# Side-chain replacements in a nanobody against YbaK

The nanobody covered a patch of strands and loops, bordered by a helix, on the Cys-tRNA(Pro)/Cys-tRNA(Cys) deacylase YbaK. This surface offered nonpolar side chains, an acidic aspartate and backbone groups available for hydrogen bonding. All structures and binding effects described here were computed, not measured.

Target sequence: MSTPASPAPEPVERPADGSDPHARVRDAAAERGLDIEIRQRPAAHSLHEAAALLGLDPSGIVKTLVVKRSDDTFLFALIPGGRKISWPKLRALVGVNRLKLPDPAVALAATGYERGTIVPIGSTTAWPVFADETIRGRRIAMGAGAHGYSLFVDGDALISAYDATVADISEPE

Starting nanobody sequence: QLQLVESGGGLVQAGGSMRLSCAASRNTVDDFVGWHRQAPGKQRELVAKIVGEFTQYADSVKGRFTISRDNTKNTVYLQMNSLKVEDTAVYYCAAYDFKQAKKYWGQGTQVTVSS

The two are predicted to dock like this:
């Protein structure tokens, strides 16, 4: 049941004391003219738990997966919940023979984000973004750069802001 | 470091065709290369992108524009057919250098489609 007569929840405001755990994400979004909304939620230990806490189907949460190339460069794969990377499709698209998910420490070094918080917005290096085509045309939830928070953004706006390559790159889990 | 020079723009009548070229200062076979455009009073938008052999187009140009690459000439092309007045814009070539994790832009070439 929806909350009657209640206005939509407001975004989490930037703290006045400069301690904003989302400063990198907010600043990067502002630089690109990208409207985002950050909402606090209880801690979640899985995508399905986060979706339940936000009142979303798992597909409404888009995972940001850090993918390592053999030459020690990276890319972001944006994959909705309930789906996983199709490695053959992604390799064919990128034009390489080998891709893998790195250990969390390597991903942190490449992006500046801990596992479970990763988002392309505000990554310390602007790695290329590959978005699964199913994110078009809808508002999506993503990592927010800090635990206990989720980021909401229009999928088409994110694709445009990050010049994402959009293709069929996933398969059912 | 990577330099991109666009050419081939100019004046064309609606319904006509035009081919833009983006000459690169080095081979871009491992780069993501795209064409963007900016019409007066509008934000710059992606028109076409080539990633390896994969191509992607804005909905507004699908079926009319074709991006291609000639790696022996370090050149990426945009073939524009069935041109409309709405295609009038400055067209920019852009390339993403994976090694430097940086995007490079050309200076742009004007395309004007008259009715």
């Amino acid at each position: 049941m929806s909350t009657p007569a209640s206005p939509a929840p407001e975004p989490v405001e930037r703290p006045a004391d400069g301690s904003d755990p989302h400063a990198r994400v907010r600043d990067a979004a502002a630089e690109r003219g990208l409207d985002i909304e950050i909402r606090q939620r209880p801690a979640a230990h899985s995508l399905h738990e986060a979706a339940a806490l936000l009142g979303l189907d798992p597909s409404g949460i888009v995972k940001t997966l850090v993918v390592k190339r053999s030459d020690d460069t990276f890319l972001f794969a944006l994959i909705p919940g309930g789906r996983k990377i199709s490695w053959p499709k992604l390799r064919a698209l990128v034009g390489v023979n080998r891709l893998k998910l790195p250990d969390p420490a390597v991903a942190l070094a490449a992006t500046g984000y801990e596992r479970g918080t990763i988002v392309p917005i505000g990554s310390t290096t602007a790695w290329p973004v590959f978005a699964d085509e199913t994110i078009r045309g809808r508002r999506i939830a993503m990592g927010a750069g800090a635990h206990g928070y989720s980021l909401f953004v229009d999928g088409d706006a994110l694709i445009s802001a990050y010049d994402a390559t959009v293709a069929d790159i996933s398969e059912p889990e | 470091q990577l330099q991109l020079v666009e050419s081939g723009g100019g004046l064309v009548q609606a319904g006509g065709s035009m081919r833009l070229s983006c000459a690169a200062s080095r081979n871009t076979v491992d780069d993501f290369v795209g064409w963007h455009r900016q019409a007066p009073g509008k934000q710059r938008e992606l028109v076409a992108k080539i990633v390896g052999e994969f191509t992607q187009y804005a909905d507004s140009v699908k079926g009319r524009f074709t991006i291609s690459r000639d790696n022996t000439k370090n050149t990426v092309y945009l073939q524009m057919n069935s041109l409309k007045v709405e295609d009038t814009a400055v067209y920019y070539c852009a390339a993403y250098d994976f090694k430097q994790a940086k995007k490079y832009w050309g200076q742009g070439t004007q395309v004007t489609v008259s009715s």

Residues are numbered sequentially along each chain, rather than by an antibody scheme.

## Trial 1: F54L

The CDR2 replacement F54L decreased predicted affinity. Binder Phe54 had rested against target Leu93, Thr165 and Ala167, whereas the leucine variant could not be placed reliably. A smaller, branched side chain may have covered this patch less well than a flat ring. Phe54 was retained.

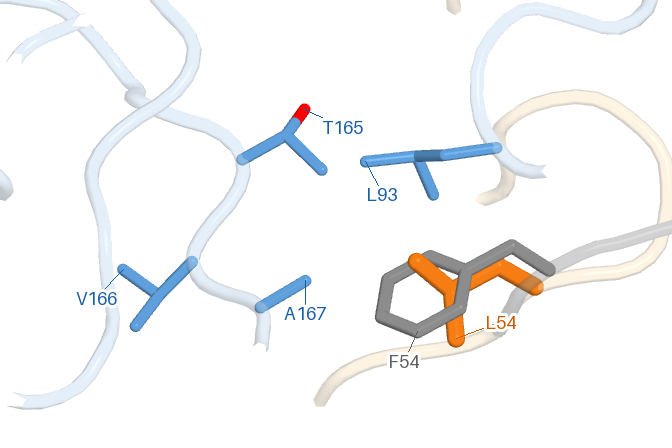
F54L is shown near target Leu93, Thr165 and Ala167, with the old side chain gray, the new one orange and target residues blue. Only one of the repeated predictions is pictured each time, with dashes for its possible hydrogen bonds; the description keeps to bonds found in a majority of the models.

## Trial 2: F98W

With F98W in CDR3, predicted affinity increased greatly. Binder Phe98 had contacted target Arg69, Thr73 and Pro128, and tryptophan kept these partners while also reaching Leu75. Its larger ring system probably buried more nonpolar surface. This variant became the best design so far.

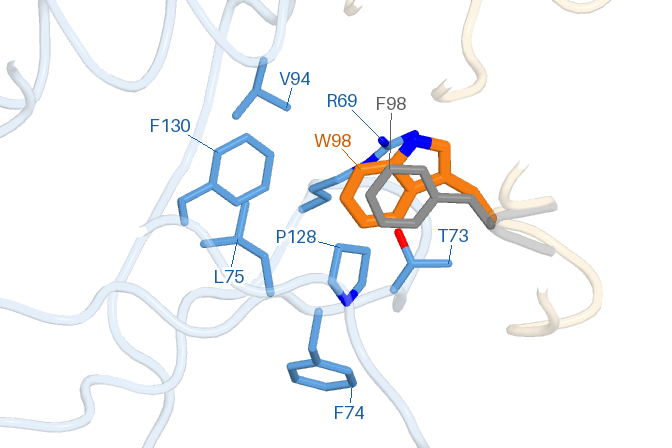
F98W is shown among target Arg69, Thr73, Leu75 and Pro128.

## Trial 3: F54W

The F54W variant was expected to be a much weaker binder than the best design so far. Tryptophan preserved the contacts with target Leu93 and Ala167 but lost Thr165, suggesting that the bulkier ring could not settle as phenylalanine had. The replacement was discarded.

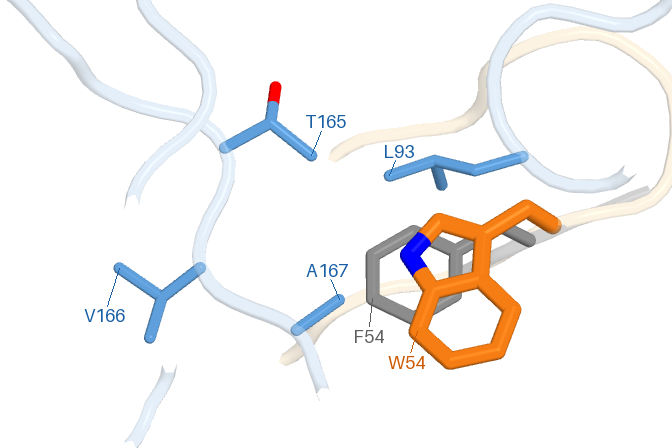
F54W is shown beside target Leu93, Thr165 and Ala167.

## Trial 4: F54Y

F54Y left predicted affinity about the same. Tyrosine lay against target Leu93, Thr165 and Ala167, like phenylalanine, and added a hydrogen bond to the Val166 backbone. Polar groups must shed water to form such bonds, which may have cancelled the benefit. The binder kept Phe54.

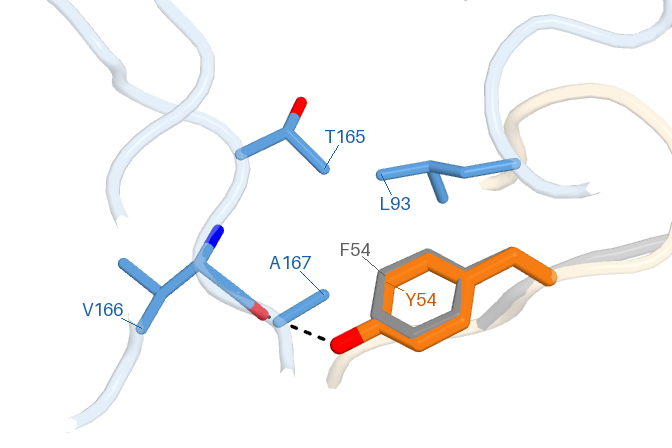
F54Y is shown with target Leu93, Thr165, Val166 and Ala167.

## Trial 5: W98Y

The modelled interface deteriorated sharply with W98Y. Binder Trp98 had spanned target Arg69, Thr73, Leu75 and Pro128, but the tyrosine variant had no dependable binding geometry. Since phenylalanine had also fallen short of tryptophan, this site appeared to favor the larger ring system. Trp98 stayed.

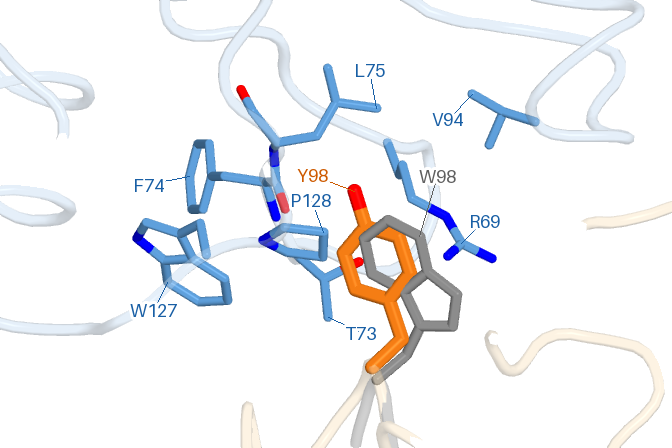
W98Y is shown among target Arg69, Thr73, Leu75 and Pro128.

## Trial 6: K49V

K49V, in CDR2, was expected to reduce affinity greatly. Binder Lys49 had formed a salt bridge with target Asp163 and hydrogen bonds to that residue's backbone and to Thr165. Valine's short, nonpolar side chain could supply none of these, a plausible reason why the variant's placement was uncertain. Lys49 was kept.

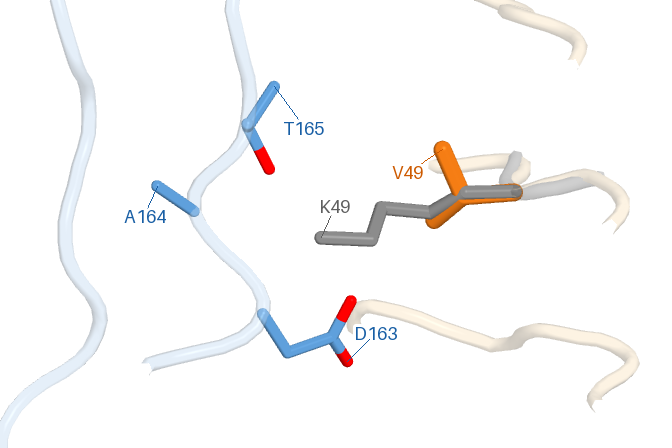
K49V is shown near target Asp163, Ala164 and Thr165, with the variant laid onto the earlier design's pose.

## Trial 7: V29G

Predicted affinity was essentially unchanged by V29G in CDR1. Neither valine nor glycine touched the target consistently, which probably explained the tolerance. Elsewhere, binder Trp98 lost its contact with target Thr73 at no evident cost. The replacement was not carried forward.

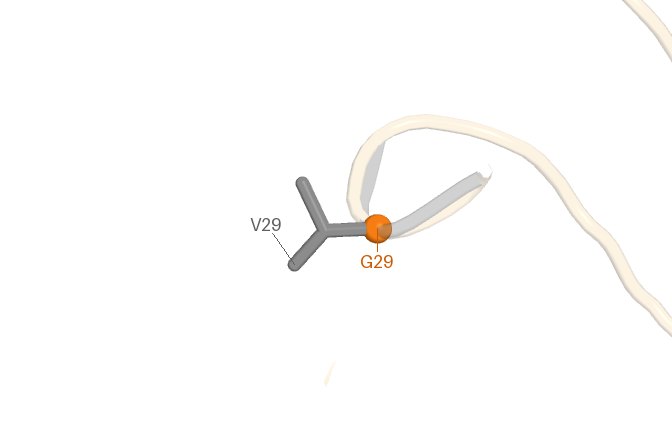
V29G is shown with no target residue close enough to be drawn.

## Trial 8: Q56L

The CDR2 replacement Q56L scored far below the best design so far. Binder Gln56 had hydrogen-bonded to the backbone of target Val166, whereas leucine only grazed Thr165 and Val166. Binder Phe54 also lost contact with target Thr165 and Ala167, so the penalty could have reflected either the missing bond or the disturbed neighbor. Gln56 remained.

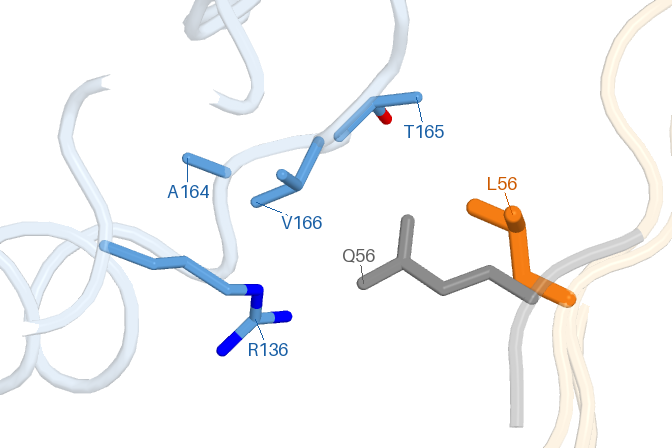
Q56L is shown near target Arg136, Ala164, Thr165 and Val166.

## Trial 9: K49S

Predicted affinity decreased steeply with K49S. The variant could not be positioned with confidence, leaving its contacts unknown. Although polar, serine lacked the reach and charge with which lysine had engaged target Asp163 and Thr165, so polarity alone seemed insufficient. Lysine was retained.

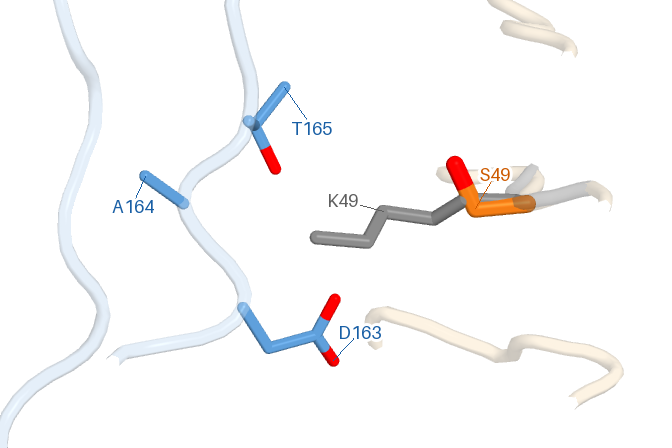
K49S is shown beside target Asp163, Ala164 and Thr165, with the variant superimposed on the earlier design's pose.

## Trial 10: Y96F

Y96F, in CDR3, scored about level with the best design so far. Removing the hydroxyl eliminated a hydrogen bond to the backbone of target Ala126, but the ring still met Pro128 and gained Trp127.

Elsewhere, binder Leu46 came against target Asp163, and binder Gln56 bonded to the backbone of target Ala164. Binder Lys49 lost its salt bridge, and binder Trp98 lost touch with target Leu75. These gains and losses may have balanced. The binder kept Tyr96.

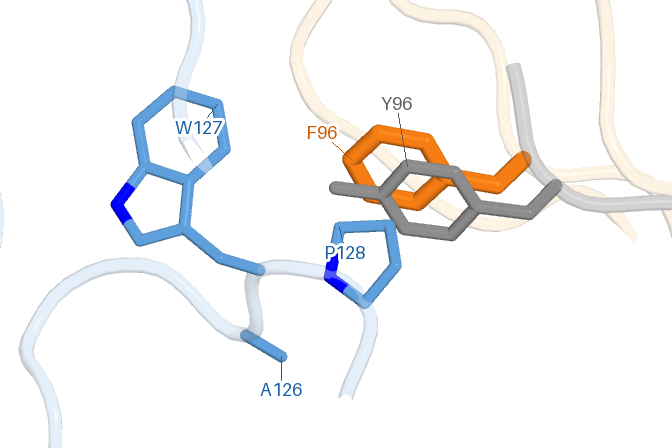
Y96F is shown with target Ala126, Trp127 and Pro128.

## Trial 11: F32I

The modelled interface improved greatly with F32I in CDR1. Isoleucine touched target Pro128 and Phe130 just as phenylalanine had, so its own contacts did not explain the gain. However, binder Lys49 gained a hydrogen bond to the backbone of target Ala164 and close contact with Thr165, while binder Trp98 reached target Phe130. The smaller side chain may have let its neighbors settle closer. This variant, carrying both F98W and F32I, became the best design so far.

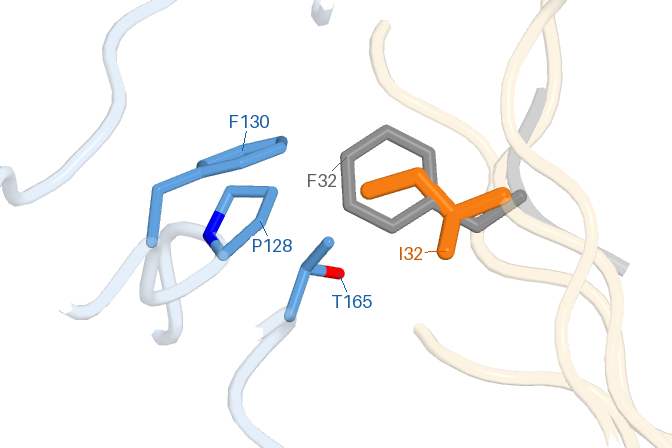
F32I is shown near target Pro128, Phe130 and Thr165.

## Trial 12: Y96W

Y96W made little difference to predicted affinity. Tryptophan maintained contact with target Ala126 and Pro128 and added Trp127, but lacked tyrosine's backbone hydrogen bond. Binder Trp98 lost target Phe130, and binder Lys62 approached the similarly charged target Arg136, possibly offsetting the added contact. Position 96 seemed tolerant of different aromatic rings, and tyrosine stayed.

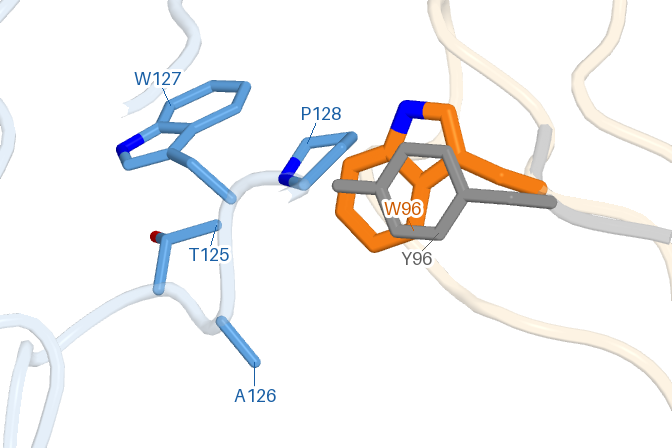
Y96W is shown beside target Thr125, Ala126, Trp127 and Pro128.

## Trial 13: K49N

With K49N, the nanobody was expected to be a far weaker binder. Lysine had engaged target Asp163, Ala164 and Thr165, whereas no trustworthy arrangement emerged for the asparagine variant. Together with valine and serine, this pointed to a need for length, positive charge or both. The replacement was dropped.

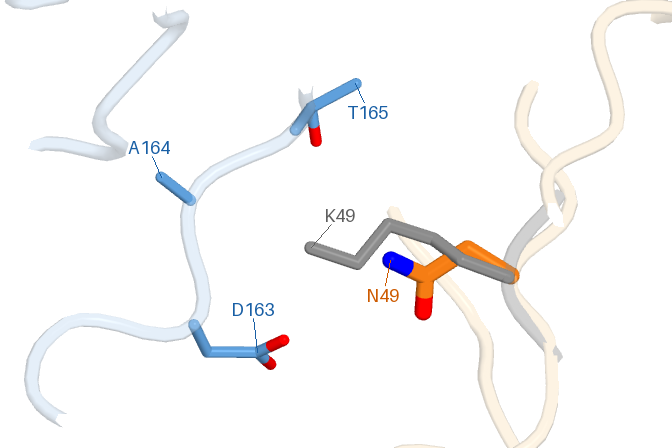
K49N is shown near target Asp163, Ala164 and Thr165, with the variant overlaid on the earlier design's pose.

## Trial 14: F54Y

F54Y, now in a binder containing Ile32, again left predicted affinity about unchanged. Tyrosine preserved the contacts with target Leu93, Thr165 and Ala167, and its added hydrogen bond to the Val166 backbone brought no clear advantage. Phenylalanine was kept.

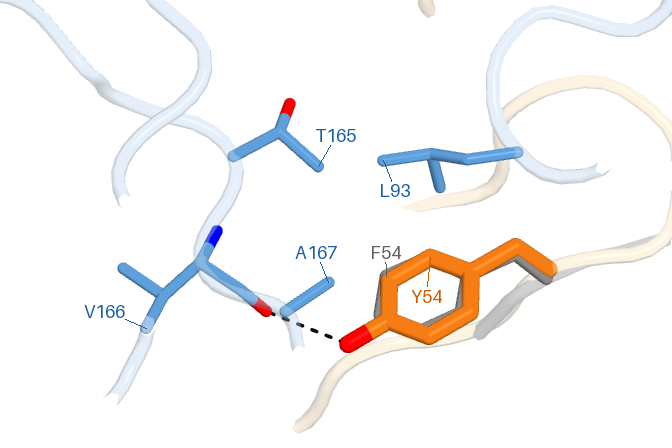
F54Y is shown among target Leu93, Thr165, Val166 and Ala167.

## Trial 15: Q56S

The Q56S variant scored roughly the same as the best design so far. Serine gave up glutamine's hydrogen bond to target Val166 and made no lasting contact of its own. That bond therefore appeared dispensable, and leucine's earlier penalty more likely arose from disturbing binder Phe54. Glutamine was retained.

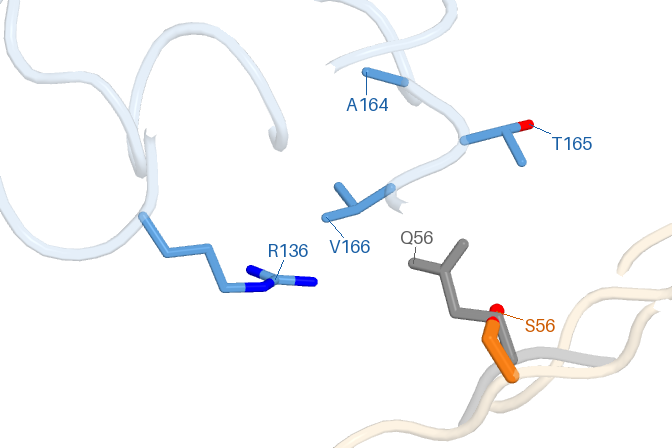
Q56S is shown near target Arg136, Ala164, Thr165 and Val166.

## The design with F32I and F98W

The best design overall combined F32I and F98W, and its predicted affinity was far above that of the starting nanobody.

Final sequence: QLQLVESGGGLVQAGGSMRLSCAASRNTVDDIVGWHRQAPGKQRELVAKIVGEFTQYADSVKGRFTISRDNTKNTVYLQMNSLKVEDTAVYYCAAYDWKQAKKYWGQGTQVTVSS

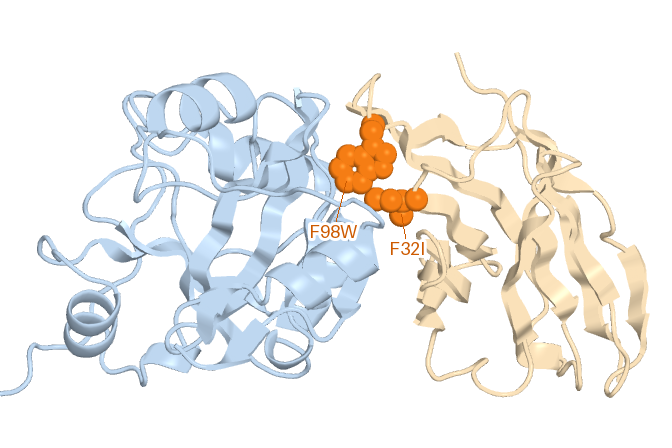
The whole final complex is shown with the target pale blue, the binder pale orange and the side chains changed by F32I and F98W as orange spheres.

On this surface of YbaK, the predictions favored nonpolar side chains matched in size to each site. At binder position 98, they preferred tryptophan to smaller rings, spanning target Arg69, Thr73, Leu75, Pro128 and Phe130. At position 32, they preferred isoleucine to phenylalanine against target Pro128 and Phe130. At position 54, phenylalanine or tyrosine suited target Leu93, Thr165 and Ala167, while leucine and especially tryptophan were disfavored.

Among polar contacts, the predictions strongly favored binder Lys49 facing target Asp163, Ala164 and Thr165, and argued against shorter, uncharged replacements. Binder His36 and Lys103 also engaged target Asp163, but were not varied. Binder position 56 accepted glutamine or serine but not leucine, and position 96 accepted each aromatic residue tried. Fit appeared to matter more than an isolated backbone hydrogen bond, which could be gained at position 54, or lost at 56 or 96, with little predicted effect.